Scientist: The target is a lysophospholipase from Bacillota: MTDYEIKVQNFRCLNAAAKKGETVFVGSSLCELFPISEMLQNVEPRIRVYNRGIGGDVTDGLLQRMEESVFALEPKKVFINIGTNDISRPGYTRARLLAQYRKILEQIKVRLPETKIYVLSYYPVNRALPGTDPAQVEAMFGARTNAELRAVNAELEALAASLGCAYIDVFDCLTDESGNLRAEYTIEGMHMYANGYAVVLERLLPYLLENI

The starting minibinder is: MDKKLMLRDALGFTEEEADFILELTRQGGLGRDEMKNAIKAYFKKNGVDLTDDDLKKVFVLVE

Colleague: Every structure and outcome here comes from computation, not measurement.

Scientist: What do the binder changes L5A and E17D do in the first round?

Colleague: Predicted affinity falls sharply. L5, in helix 1, rests against target G55, and E17, in helix 2, forms a salt bridge with target R89. Shorter side chains may not reach these partners, but the variant has no reliable placement to confirm that.

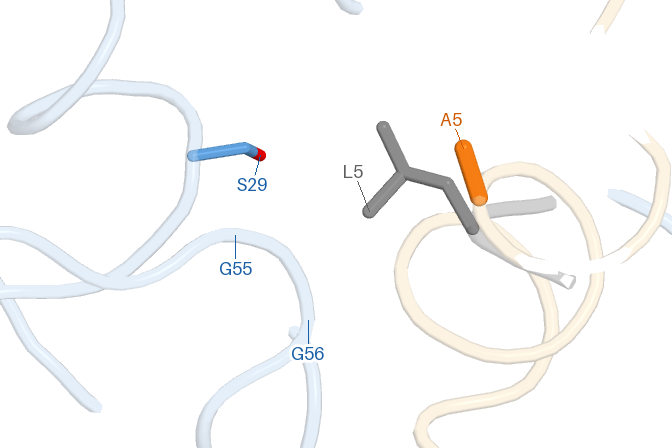
L5A beside target S29, G55 and G56, with the old side chain gray, the new one orange and target residues blue. These views use one predicted model apiece and draw its polar contacts as dashes; the text counts only contacts that most of the models share.

Scientist: What about L11M with E15A?

Colleague: The pair is predicted to be advantageous and becomes the reference. Position 11 only grazes the target either way. In helix 2, E15 hydrogen-bonds to the backbone of target D3 and Y4, but puts its negative charge near D3. Alanine keeps just the contact with target T2, so relief of repulsion may outweigh the lost bonds.

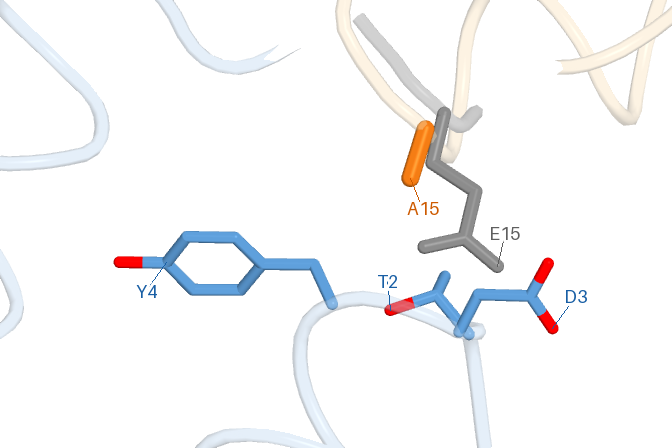
E15A near target T2, D3 and Y4.

Scientist: And adding D19Y and K57W?

Colleague: That is computed to be strongly unfavorable. D19 only brushes target T2, whereas K57, in helix 4, lies against target E138 and A139 and pairs with E138's charge. Two bulky aromatics may be hard to accommodate, though their contacts cannot be modelled confidently.

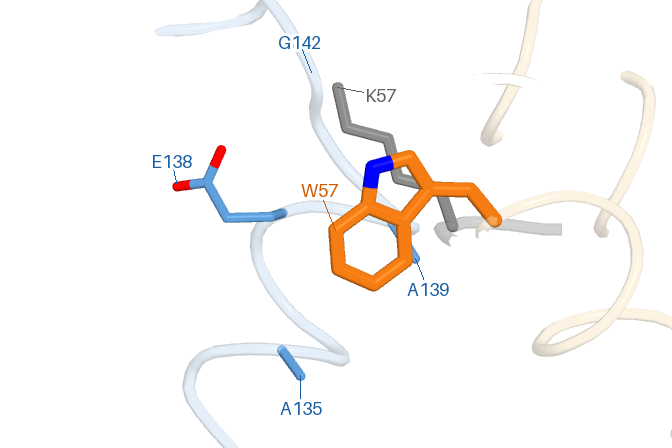
K57W with target A135, E138, A139 and G142.

Scientist: How do D9E and A10G fare in helix 1?

Colleague: Predicted affinity rises, and both are carried forward. E9 retains the hydrogen bonds to target S29, H191 and R144, and now leans on target G56 and N85 instead of hydrogen-bonding to them. The backbone bond to target S88 passes from binder position 10 to 9, and binder L61 gains target M140. Glycine may make room for the longer acid, but their effects are not separated.

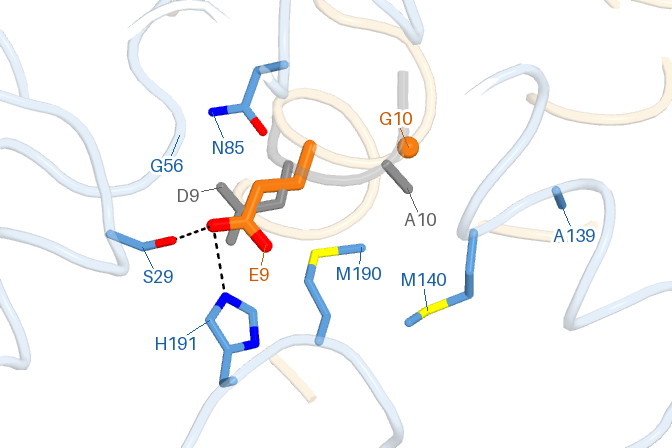
D9E and A10G among target S29, G56, N85, A139, M140, M190 and H191.

Scientist: What happens with M11I and F13E?

Colleague: They are expected to hurt badly, and no dependable complex emerges. In the reference, M11 skims target S88 to P90, and loop residue F13 sits against P90. Putting a charge beside that nonpolar ring could be costly, as could a beta-branched residue in helix 1.

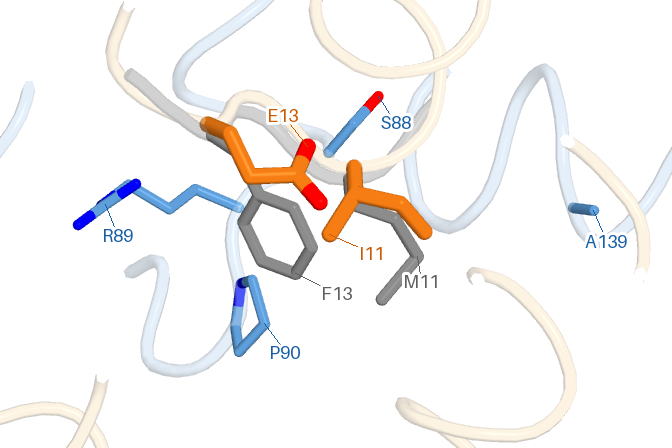
M11I and F13E beside target S88, R89, P90 and A139.

Scientist: And E9L with G12D?

Colleague: Predicted affinity is far lower, with the binder's placement uncertain. Leucine cannot make E9's side-chain hydrogen bonds. G12 bonds through its backbone to target R89, and aspartate might distort that loop.

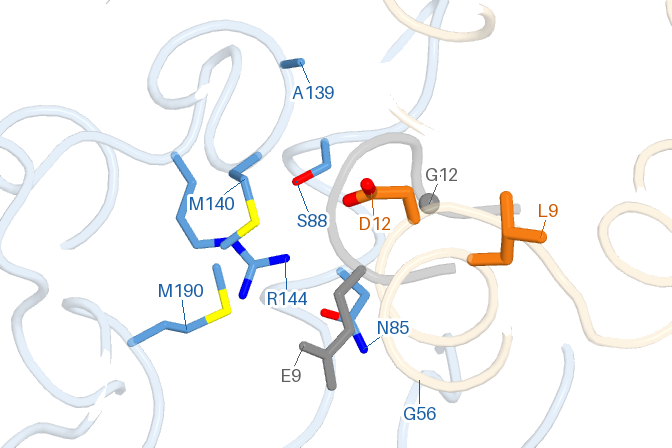
E9L and G12D, laid onto the earlier design's pose, near target G56, N85, S88, M140 and R144.

Scientist: What does a round with L5V and F13Y give?

Colleague: A large drop in predicted affinity. V5 loses leucine's contact with target G55 and only grazes target H191, while Y13 still meets target P90. Binder D54 also loses P90, and binder L61 loses target M140. Despite some new contacts elsewhere, valine's shorter reach may matter, though tyrosine could contribute.

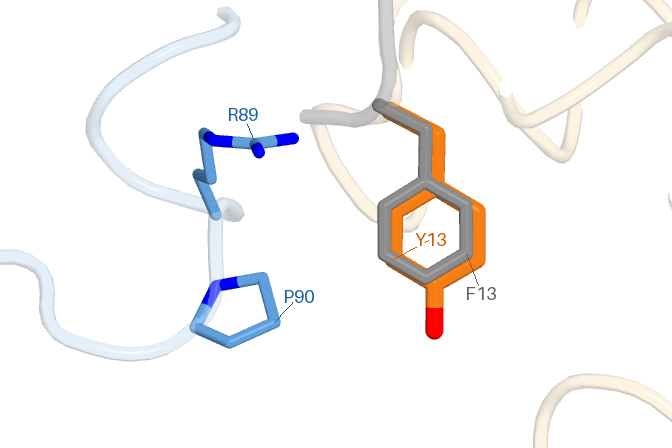
F13Y next to target R89 and P90.

Scientist: Suppose E9L comes with A15M instead?

Colleague: This is predicted to be very damaging. L9 keeps the backbone bonds to target S88 and R144 but loses the hydrogen bonds to target S29 and H191. M15 touches target D3 and Y4 rather than T2. Both leucine variants suggest that this polar site favors an acid, although neither isolates it.

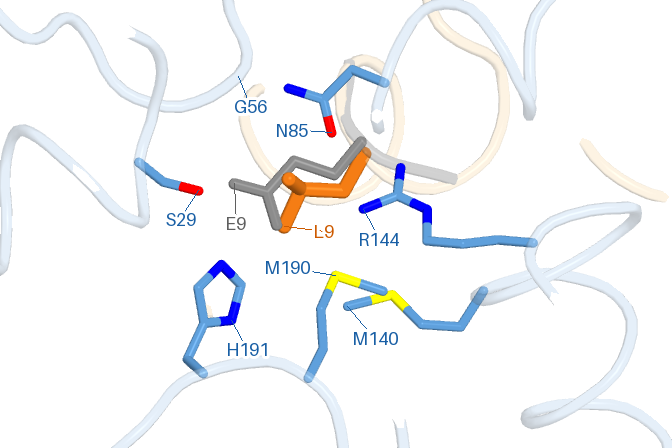
E9L among target S29, G56, N85, M140, R144, M190 and H191.

Scientist: What about the loop changes V48I and L50R?

Colleague: They are computed to be highly unfavorable. Position 48 goes from marginal contact to nothing steady, and R50 meets target P90 as leucine does. However, binder F13 loses P90, and the salt bridges from binder E17 to target R89 and binder R8 to target D57 vanish. A positive charge near R89 may unsettle this patch.

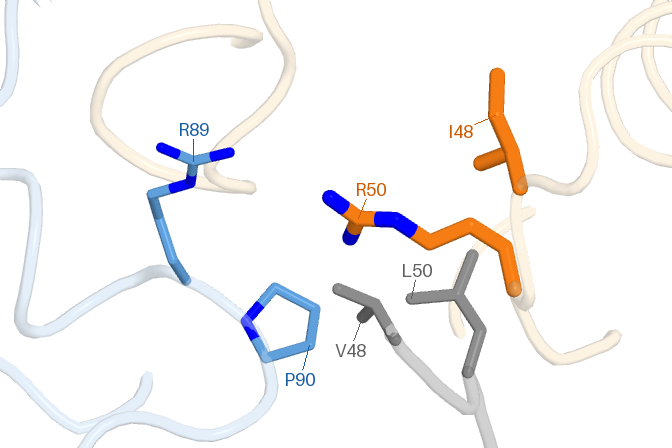
L50R and V48I beside target R89 and P90.

Scientist: And M1L plus D54L?

Colleague: Predicted affinity falls steeply. At the binder's N-terminus, M1 rests on target M140 and E188, which leucine scarcely reaches. In helix 4, position 54 touches target P90 either way. These contacts do not readily explain so large a loss.

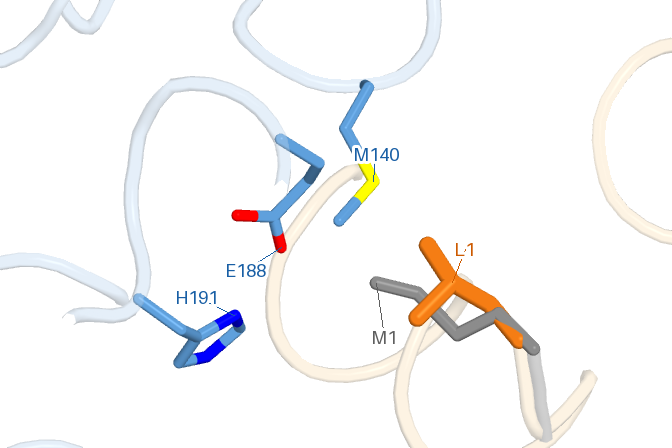
M1L near target M140, E188 and H191.

Scientist: What if M1L is paired with M6Q?

Colleague: That is predicted to be tolerated, with no clear change, so the reference stays. L1 has no steady contact, and position 6 in helix 1 trades target M140 for a faint touch on target Q136. Both methionines thus seem replaceable, which points tentatively to D54L in the previous round.

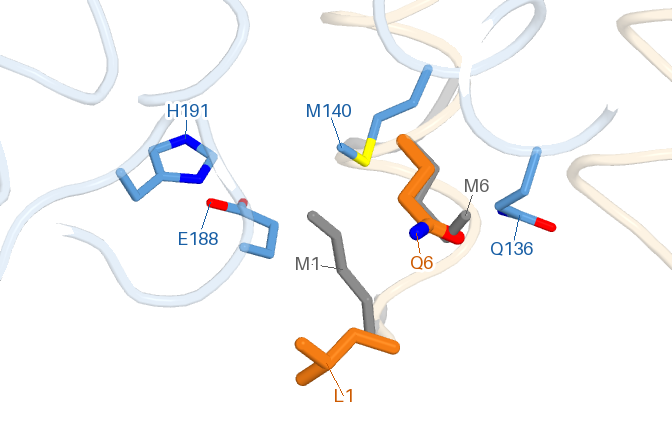
M1L and M6Q with target Q136, M140, E188 and H191.

Scientist: How about R8K and L61F?

Colleague: They are expected to help, and this becomes the reference. In helix 1, K8 forms a salt bridge with target D3 instead of D57, and bonds to the backbone of target G55 instead of G56. In helix 4, F61 covers target A139 and M140 as leucine does, perhaps more fully. Binder M11 gains a backbone bond to target R89, while binder K57 loses its salt bridge. Either change could supply the benefit.

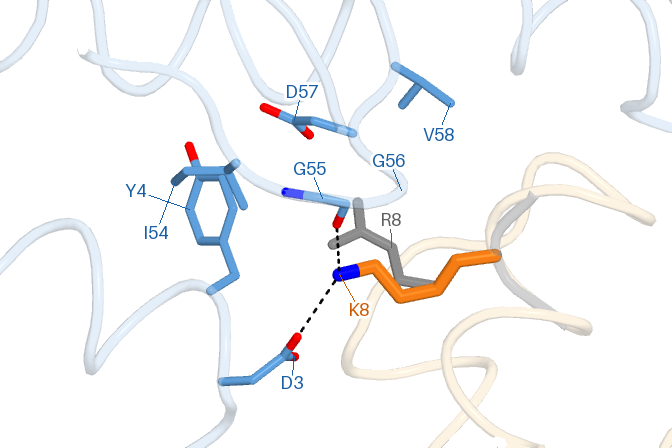
R8K among target D3, Y4, G55, G56 and D57.

Scientist: What follows from L5V with D19M?

Colleague: Predicted affinity is much lower, and no trustworthy pose emerges. D19, in helix 2, hardly meets target T2, while L5 lies on target G55. Another loss involving a shorter residue 5 suggests that leucine's reach matters.

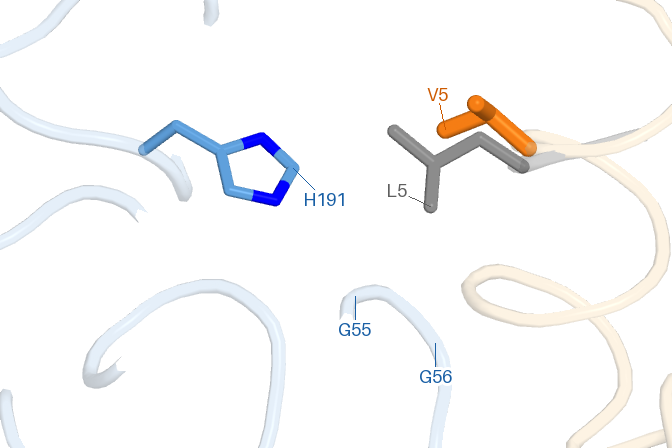
L5V beside target G55, G56 and H191.

Scientist: And G10I with F61V?

Colleague: These are predicted to be severely damaging. G10 sits just within reach of target S88, A139 and M140, where isoleucine may not fit, and valine may cover less of A139 and M140 than F61. Without a reliable complex, both remain inferences.

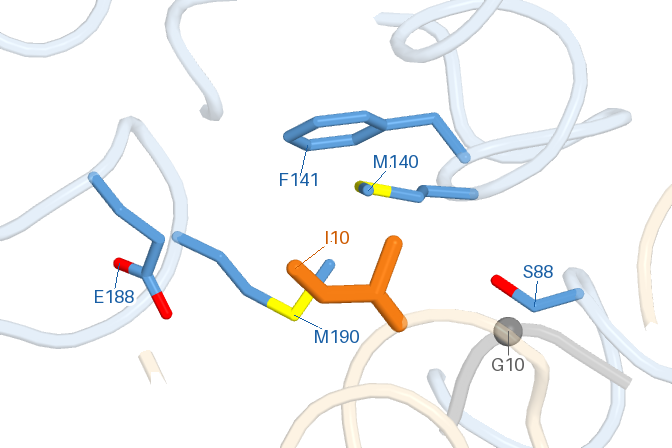
G10I near target S88, M140, F141, E188 and M190.

Scientist: What about L5A with E9G?

Colleague: They are expected to hurt greatly, and the binder cannot be placed confidently. Trimming both side chains presumably removes the packing against target G55 and the hydrogen bonds to target S29 and H191. Consecutive glycines might also loosen helix 1.

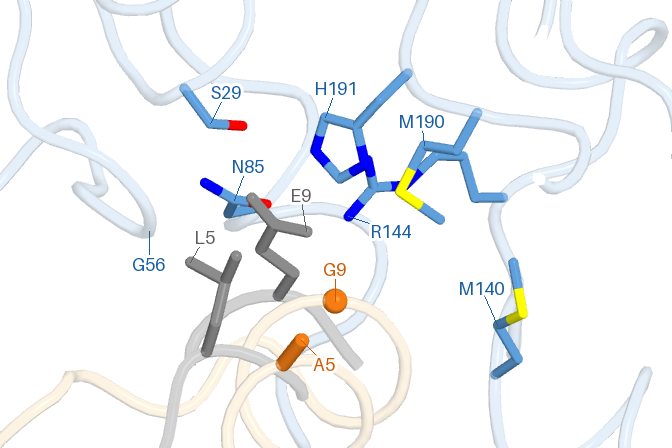
E9G and L5A among target S29, G56, N85, M140, R144, M190 and H191.

Scientist: Which design comes out best overall?

Colleague: The one carrying R8K, D9E, A10G, L11M, E15A and L61F. Its predicted affinity is far higher than the starting design's, and its interface is modelled confidently: MDKKLMLKEGMGFTAEEADFILELTRQGGLGRDEMKNAIKAYFKKNGVDLTDDDLKKVFVFVE

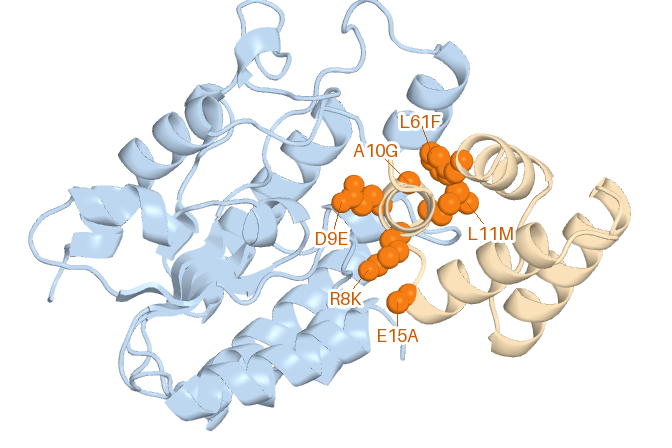
The final complex, with the target pale blue, the binder pale orange and side chains that differ from the start as orange spheres.

Scientist: So what does this target want from a binder?

Colleague: The changes come in pairs, so individual preferences are inferred. In helix 1, the predictions favor glutamate at 9 for target S29 and H191, with tiny glycine beside it at 10, leucine at 5 against target G55, and lysine at 8 near target D3. They also favor a small, neutral residue at binder position 15.

Around target R89 and P90, the favored binder keeps G12 for its backbone bond, E17 for its salt bridge, nonpolar F13 and L50, and D54. A large hydrophobic residue at 61 suits target A139 and M140, while binder positions 1 and 6 appear more forgiving. The predictions argue against shortening 5, removing the acid at 9, adding bulk at 10, or placing charges at 13 and 50.